# Side-chain replacements in an antibody Fv against ClpS

This site on ClpS, the ATP-dependent Clp protease adapter protein of Rhodoplanes, posed a mixed chemical problem. A binder had to cover aromatic and aliphatic side chains lying beside charged ones, while supplying hydrogen bonds to exposed backbone around the ends of two helices.

Target sequence: MSQPLLRPRVATRPKTQRPPLHKVILLNDDYTPREFVVEVLKAVFRMNESQALAVMMTAHRKNACVVAVFARDVAETKATEATELGKANGFPLFFTTEPET

Starting Fv: VH: QVQLQESGPGLVKPSETLSLTCTVSGYSMDRLLLWGWIRQPPGKGLEWIGSIFTTGSTYYNPSLKTRVTISVDTSKNQFSLKLSSVTAADTAVYYCARIPGGPTDSSEEDLLLRYIWGQGTMVTVSS VL: QSALTQPPSASGSPGQSVTISCTGTSSEIGDNNYVSWYQQHPGKAPKLMIYEVSKRLSGVPDRFSGSKSGNTASLTVSGLQAEDEADYYCSSLLDDLTLVFGGGTKLTVL

Computed backbone of the complex, before any changes:
């Protein structure tokens, strides 16, 4: 099977830029069970057990932890999804976003 | 409109496996939510048996853990309980329920949904 | 594993106040645990009354109140009425997602 050949753009400047990346940040709270945080990190951010535990413990220790980096729209969607899972289960779990730079 | 309904045999012989299904109607089980089983022997208190997320992750009462299996089938909107090697001590009313914490800032209607229980089904362990 | 500790019974006359305690370990009822209270009349499923330690579900009379101090949660029923005669259970969801109930308190209205 052949793929289309990708060619370099003609020597004109690109008209688009790569969208800026955004961090997704888990904030610590006093009431969300630790195992629930782990389950959300696994389900929404596709972490394994070891990664999820490390993120959860870092957020506990330092009040926040960067979870992942995405394009803005994906970061906001993932943060909202994870936060809404907390609300659906009755926990004050909160994920936010900020620009990486 | 959301309802949980327990189903399964009401009589189980000693040493056999107790098997119950909870059918969730009016709500899709495609979200990461915690669903659980709770029992109450006649004249006694409430005992949590275990819980399951729709991803399949399970959490069990340590006193029952070696005999309990909880599973979920999201395509049927159901989750189930198996309790092996039953004795007369396992005679109880069995409830399925949502297992949430409290709400953060949800409406009262959403709160009731988070704490919804089935009506319960009596299971007797007898020869 | 272990049940939260409640008195097996409590009683009061109409119009009095009664407090039901619920005691656990620091991992069961600590600074970071929500406590719920359920009312159960004979032959009925338990009914949620109080969530997040002290918040009343809509339709629950304001004479029911909840509090927590140290490792003990309390349910207070003021202005006791005949229909308050029931079994009362506390519960807590732990950090490991273990759910623990109290042993229950039979409240008698004299």
């Amino acid at each position: 099977m052949s793929q289309p050949l990708l060619r370099p753009r003609v020597a004109t400047r690109p008209k688009t830029q790569r969208p800026p990346l955004h961090k997704v940040i888990l904030l610590n709270d006093d009431y969300t069970p630790r195992e629930f945080v782990v389950e959300v990190l696994k389900a929404v951010f596709r972490m394994n057990e070891s990664q999820a535990l490390a993120v959860m413990m870092t957020a506990h220790r330092k009040n926040a932890c960067v979870v992942a980096v995405f394009a803005r729209d994906v970061a906001e969607t993932k943060a909202t999804e994870a936060t809404e899972l907390g609300k659906a289960n009755g926990f004050p779990l909160f994920f936010t976003t900020e620009p990486e730079t | 409109q959301v309802q949980l309904q327990e189903s399964g045999p009401g009589l189980v012989k000693p040493s056999e496996t107790l098997s119950l299904t909870c059918t969730v109607s009016g709500y899709s089980m495609d979200r990461l939510l915690l669903w659980g089983w709770i029992r109450q022997p006649p004249g006694k208190g409430l005992e949590w048996i275990g819980s399951i997320f729709t991803t399949g992750s399970t959490y069990y009462n340590p006193s029952l853990k070696t005999r309990v299996t909880i599973s979920v089938d999201t395509s049927k909107n159901q989750f189930s309980l198996k309790l092996s090697s039953v004795t007369a001590a396992d005679t109880a009313v069995y409830y399925c329920a949502r297992i949430p914490g409290g709400p953060t800032d949800s409406s009262e209607e959403d709160l009731l949904l988070r704490y919804i229980w089935g009506q319960g089904t009596m299971v007797t362990v007898s020869s | 594993q272990s049940a939260l500790t409640q008195p097996p019974s409590a009683s009061g006359s109409p119009g009095q106040s009664v407090t039901i305690s619920c005691t656990g370990t620091s991992s069961e009822i600590g600074d970071n645990n929500y406590v719920s209270w359920y009312q159960q009349h004979p032959g009925k499923a338990p009914k949620l009354m109080i969530y997040e330690v002290s918040k009343r579900l809509s339709g629950v009379p304001d004479r029911f109140s909840g509090s927590k101090s140290g490792n003990t949660a309390s349910l207070t029923v003021s202005g006791l009425q005949a229909e308050d005669e029931a079994d009362y259970y506390c519960s807590s969801l732990l950090d490991d997602l273990t759910l623990v109930f109290g042993g229950g308190t039979k409240l008698t209205v004299l």

Binder residues carry HC (heavy chain) or LC (light chain) and are numbered sequentially along each chain; unprefixed residues belong to ClpS. All structures and binding outcomes were predictions, with no measurements behind them.

Initially, HC L32, HC F53 and LC L97 lay against the stretch from P33 to A43, and LC D95 paired with R34. The third HC loop hydrogen-bonded to K87 through G90. Each step modified the working design, the best-scoring sequence up to that point.

## Step 1

Replacing HC L with Y at position 34 and HC T with F at position 104 gave a variant that scored far below the starting design. The HC L34 backbone had bonded to N89, while HC T104 had only brushed K87, G90 and F91. The variant could not be placed reliably, so crowding by either ring remained a conjecture.

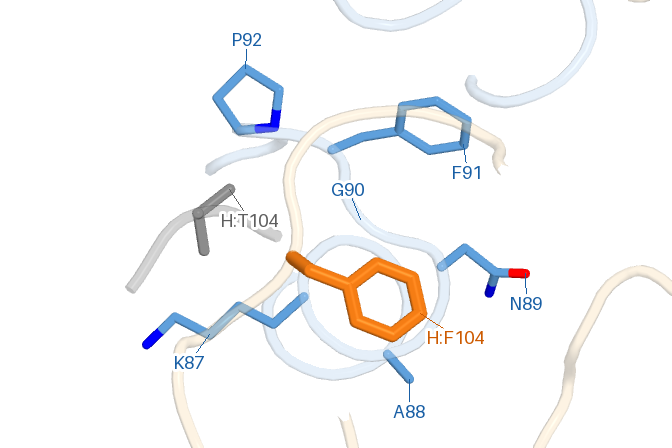
HC T to F at position 104, overlaid on the earlier pose near K87, G90 and F91, with the old side chain gray, the new orange and target residues blue. Each close-up shows one of several predicted models, with close polar atoms joined by dashes; the description keeps to bonds found in a majority of the models.

## Step 2

The replacements were HC T to S at position 55, G to K at 102 and T to R at 104, with LC D to E at 31. Binding was less likely, by the model. HC G102 had shared a backbone hydrogen bond with G90, whereas the others had been peripheral. Lysine may have disfavored that loop conformation, but no dependable structure emerged to confirm it.

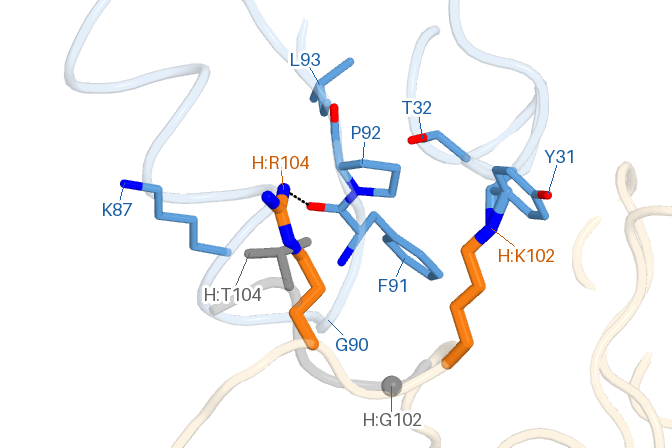
HC T to R at position 104 and G to K at 102, with Y31, K87, G90 and F91.

## Step 3

HC P to R at position 103, paired with LC N to R at 33, scored above the starting sequence and became the working design. HC R103 only grazed G90, as proline had. LC R33 hydrogen-bonded to the Y31 backbone, where asparagine had made no lasting contact. Its longer reach plausibly helped, although neither replacement was tested alone.

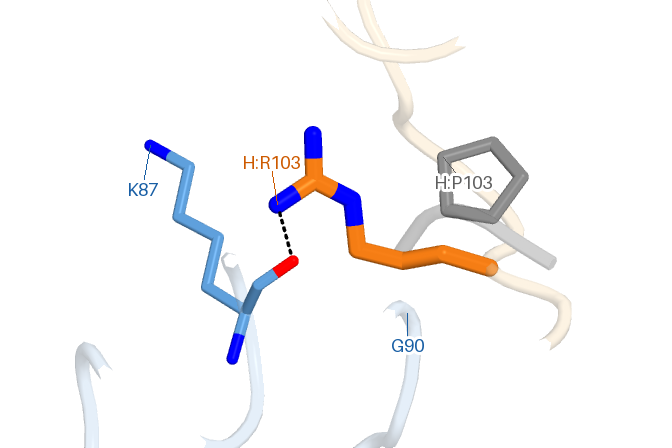
HC P to R at position 103, beside K87 and G90.

## Step 4

With HC S to D at position 57 and LC L to V at 93, the variant scored below the working design. Serine's hydrogen bond to E39 gave way to a close approach of negative charges, alongside a new salt bridge to K42. The shorter valine largely lost leucine's packing against F91. Repulsion, poorer hydrophobic coverage or both could have been responsible.

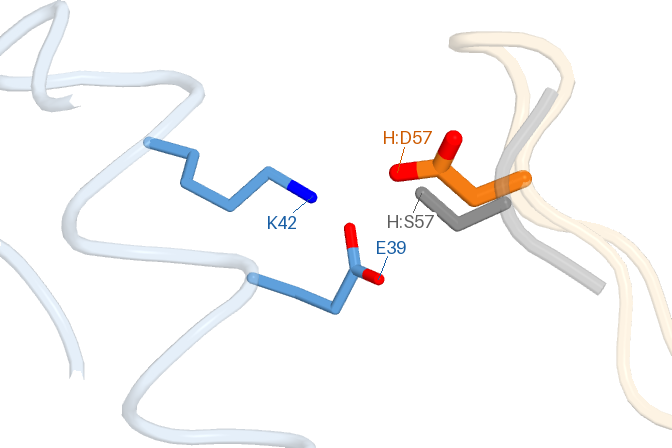
HC S to D at position 57, beside E39 and K42.

## Step 5

HC R to G at position 103 and LC R to N at 33 made binding much less likely, by the model. The LC reversion removed the side chain that had reached the Y31 backbone, and glycine may have loosened the HC loop near G90. Neither explanation could be checked, because the predicted placement was uncertain.

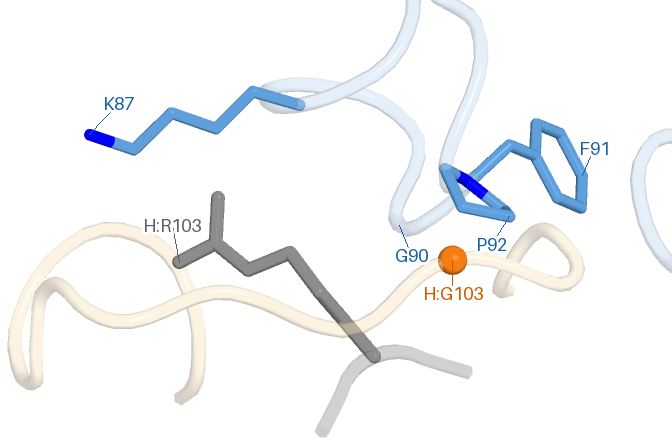
HC R to G at position 103, overlaid on the earlier pose near K87, G90, F91 and P92.

## Step 6

This step combined HC F to Y at position 53 and R to H at 114 with LC D to G at 31 and L to E at 97. It scored far below the working design and yielded no trustworthy complex. LC L97 had covered P33, E35 and F36, so glutamate probably brought an unwelcome charge near E35. Contacts of HC F53 with F36 and HC R114 with K87 were also at risk.

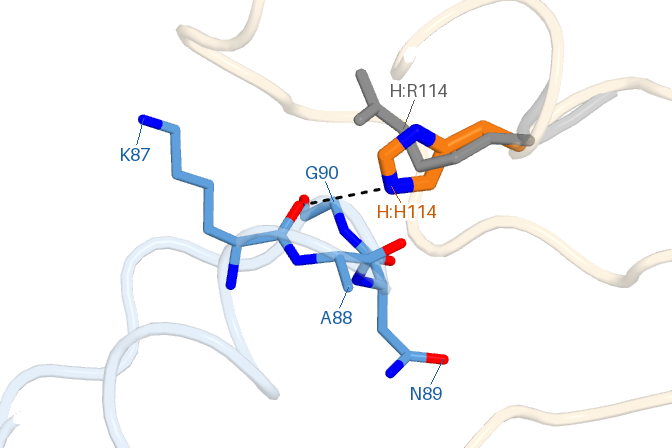
HC R to H at position 114, with K87 through G90.

## Step 7

After HC L to S at position 33 and LC L to D at 97, the Fv was far less likely to bind, by the model. The HC leucine had rested on A88, and the LC leucine on P33, E35 and F36. Small polar groups presumably covered these surfaces poorly, and aspartate may have repelled E35, but the binding geometry was unresolved.

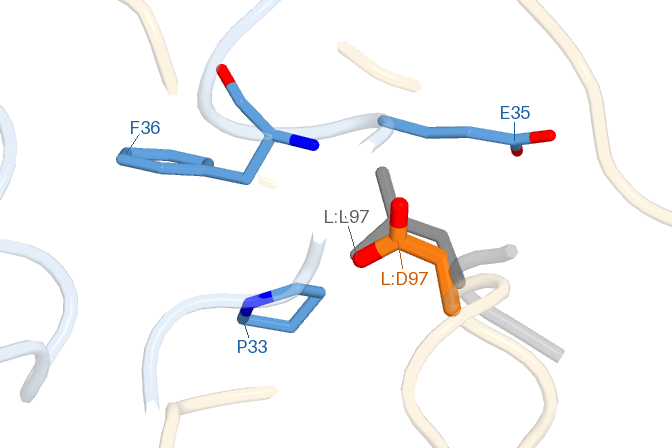
LC L to D at position 97, with P33, E35 and F36.

## Step 8

HC F to K at position 53 with LC L to Y at 97 scored far below the working design. Both original side chains had leaned on F36. Lysine lacked phenylalanine's flat nonpolar face, despite its potential attraction to E39, and tyrosine may have been too bulky. Without a reliable structure, these remained inferences.

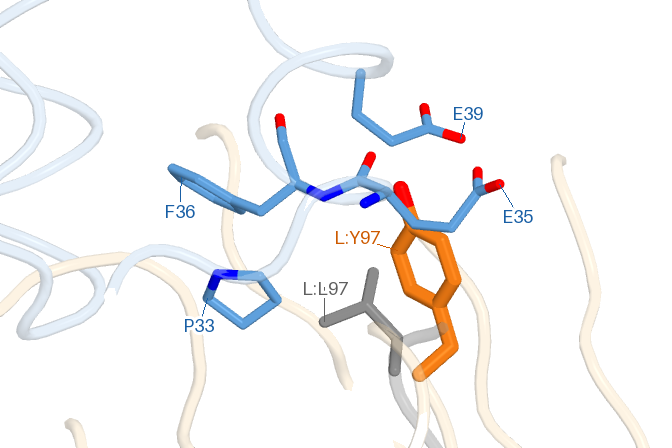
LC L to Y at position 97, overlaid on the earlier pose near P33, E35, F36 and E39.

## Step 9

The HC received L to I at position 33, R to K at 98, R to F at 103 and R to G at 114. The result scored about level with the working design and was not kept. HC I33 and HC K98 preserved the contacts with A88, while HC F103 packed against G90, F91 and P92 and bonded to G90 backbone to backbone. Those gains may have been offset by losing the HC R114 contacts and HC Y59 packing against E39.

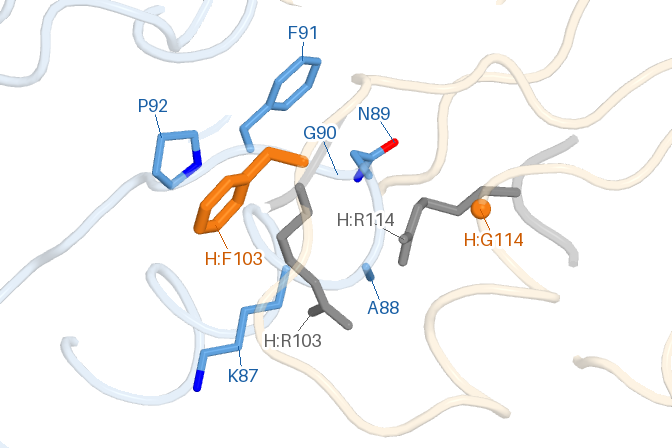
HC R to F at position 103 and R to G at 114, with K87 through P92.

## Step 10

HC P to G at position 100 and R to L at 114 made binding more likely, by the model, and both were carried forward. HC G100 lightly touched N89, where proline had no steady contact. HC L114 gave up arginine's bond to the K87 backbone and settled against N89 and G90, while HC Y59 lost its packing against E39. The pair may have let the loop fit the helix end more closely.

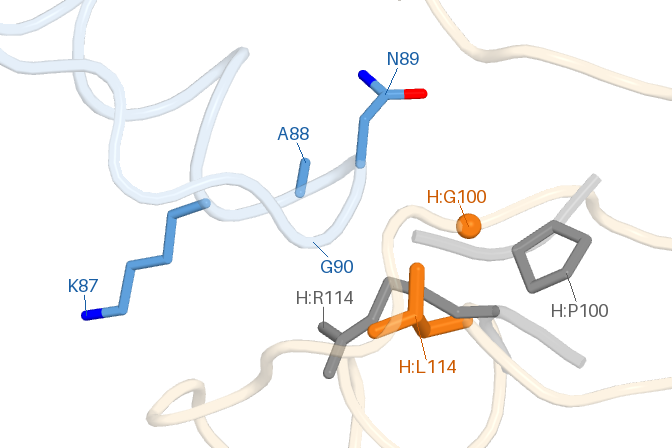
HC R to L at position 114 and P to G at 100, with K87 through G90.

## Step 11

HC F to Y at position 53 and G to P at 101 accompanied LC N to Y at 32 and L to M at 97. Together they scored far below the working design. Packing around F36 survived, and LC Y32 added contact with Y31. However, the backbone bonds from HC positions 101 and 34 to N89 disappeared, as did HC L114 packing. Proline, conformationally restricted and lacking an amide hydrogen, was a plausible but unproven cause.

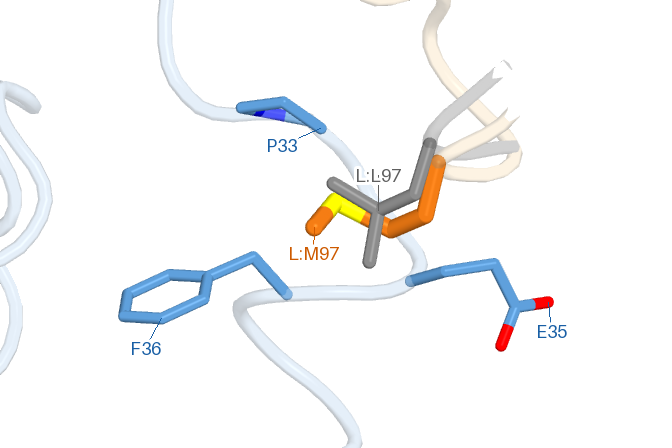
LC L to M at position 97, with P33, E35 and F36.

## Step 12

A variant carrying HC L to Q at position 33, G to E at 101 and L to K at 114, plus LC D to F at 95, was much less likely to bind, by the model. LC F95 spread across D30 through R34 but sacrificed the salt bridge, and HC K114 disengaged. The backbone bonds from HC positions 101 and 34 to N89 were lost again, along with that from HC R103 to G90. This recurrence suggested a need for glycine at HC position 101.

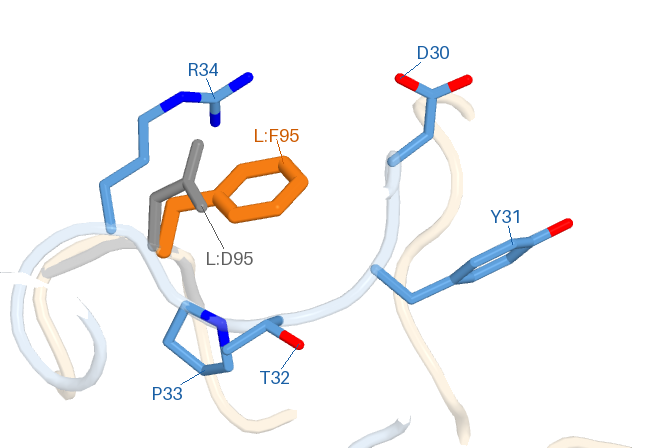
LC D to F at position 95, with D30 through R34.

## Step 13

HC R to S at position 31 and L to Q at 111 left predicted binding essentially unchanged, and neither was adopted. HC R31 had only skimmed E84, L85 and A88, and serine still skimmed L85. HC position 111 made no persistent contact in either form, so little was apparently at stake.

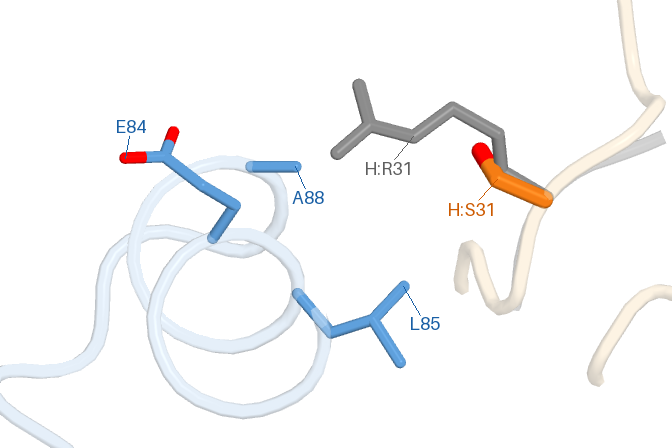
HC R to S at position 31, with E84, L85 and A88.

## Step 14

HC T to E at position 104, S to L at 106 and D to E at 110 were joined by LC N to S at 32. This variant scored above the working design and replaced it. HC L106 packed against K87, which serine had scarcely reached; HC E110 grazed it, and HC E104 made no steady contact.

HC G102 took over the G90 backbone bond from HC R103, which now lay against K87 and bonded to the F91 backbone. Better coverage of K87 may have outweighed the packing lost between LC position 32 and D30, HC R103 and P92, and HC L114 and G90.

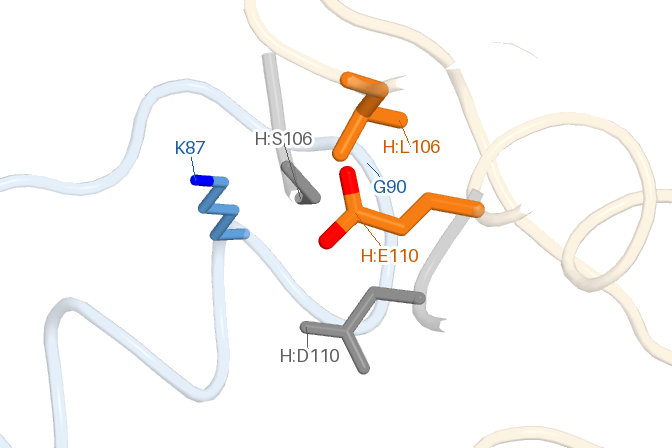
HC S to L at position 106 and D to E at 110, with K87 and G90.

## Step 15

Combining HC R to T at position 103 and L to V at 114 with LC L to I at 94 and L to G at 97 made binding far less likely, by the model. HC T103 retained only G90 packing, and LC G97 lost leucine's hold on P33, E35 and F36. HC V114 and LC I94 behaved much like their predecessors. Lost packing probably contributed, although hydrogen bonds to Y31, E39 and N89 also changed.

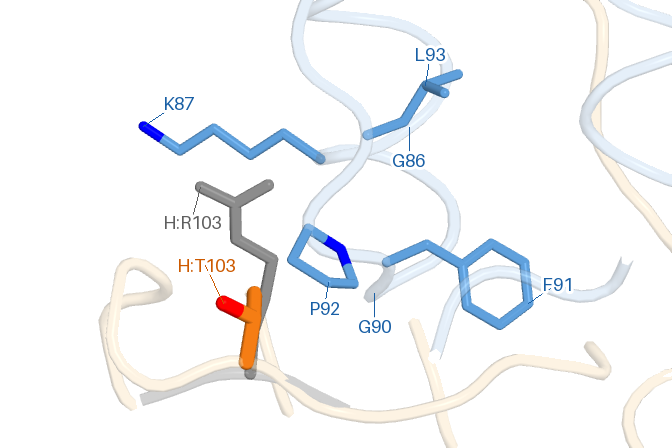
HC R to T at position 103, with K87, G90, F91 and P92.

## Step 16

HC L to K at position 33 and S to A at 57 scored on a par with the working design, which was retained. HC position 33 stayed marginal. Hydrogen bonds from HC S57 and HC Y59 to E39 vanished, while HC R31 gained a salt bridge to E81. Either those bonds contributed little or the new pairing compensated.

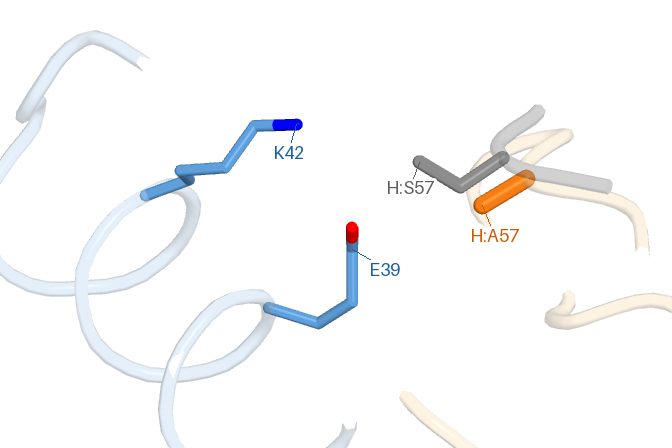
HC S to A at position 57, beside E39 and K42.

## Step 17

With HC L to H at position 34 and LC D to N at 95, binding was about as likely as before, by the model, and the working design stood. HC H34 kept the backbone bond to N89, although HC R98 lost its bond to that residue. LC N95 lost packing and the R34 salt bridge but preserved the hydrogen bonds to the R34 and E35 backbone, suggesting that these mattered more than charge.

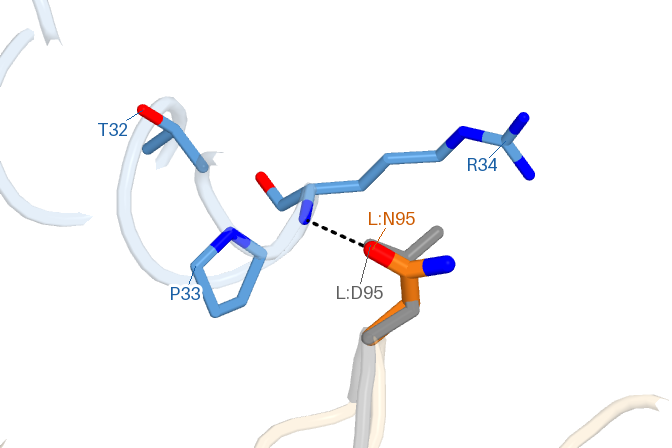
LC D to N at position 95, with T32, P33 and R34.

## Step 18

HC L to Y at position 32 together with LC R to L at 33 scored far below the working design. HC Y32 kept contact with L85 and N89 but lost E39 and V40, whereas LC L33 rested on Y31, as arginine by then did. A poor fit of the ring between the helices was a reasonable inference, though removing the LC charge may also have counted.

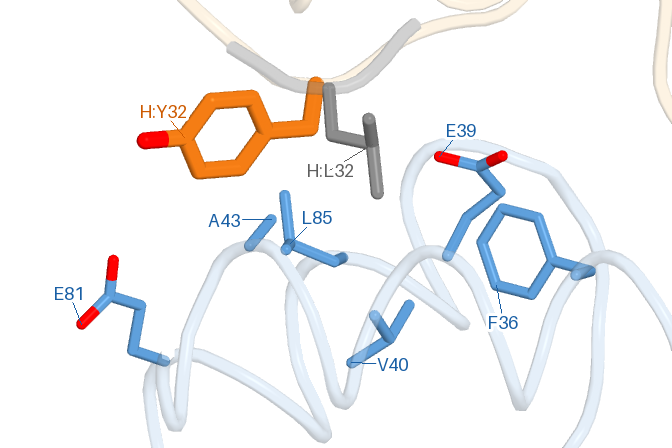
HC L to Y at position 32, with F36, E39, V40, A43 and L85.

## The final design and what the predictions favored

The design from step 14, which included the replacements from steps 3 and 10, was the best overall. It scored far above the start and had a confidently predicted interface.

Final Fv: VH: QVQLQESGPGLVKPSETLSLTCTVSGYSMDRLLLWGWIRQPPGKGLEWIGSIFTTGSTYYNPSLKTRVTISVDTSKNQFSLKLSSVTAADTAVYYCARIGGGREDLSEEELLLLYIWGQGTMVTVSS VL: QSALTQPPSASGSPGQSVTISCTGTSSEIGDSRYVSWYQQHPGKAPKLMIYEVSKRLSGVPDRFSGSKSGNTASLTVSGLQAEDEADYYCSSLLDDLTLVFGGGTKLTVL

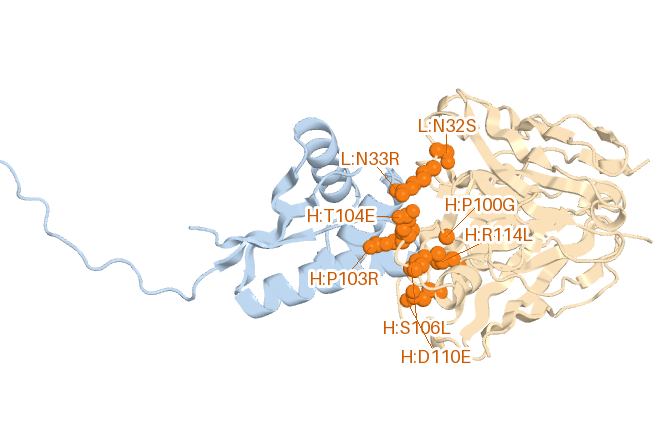
The final complex, with ClpS pale blue, the binder pale orange and side chains differing from the start as orange spheres.

The predictions favored well-fitted nonpolar side chains: leucine at HC 32 against V40 and L85, phenylalanine at HC 53 and leucine at LC 97 around F36, and leucine at LC 93 against F91. They also favored glycines at HC 100 to 102 beside N89 and G90, leucines at HC 106 and 114 against K87 and N89, and arginines at HC 103 and LC 33 reaching F91 and Y31. At LC 95, either aspartate or asparagine served to hydrogen-bond to the target backbone.

Because replacements always came in groups, each preference remained an inference. The patterns to avoid were replacing LC L97 or HC G101, both of which repeatedly accompanied large predicted losses. On thinner evidence, the predictions also disfavored a bulky ring at HC 32 and a negative charge at HC 57 beside E39.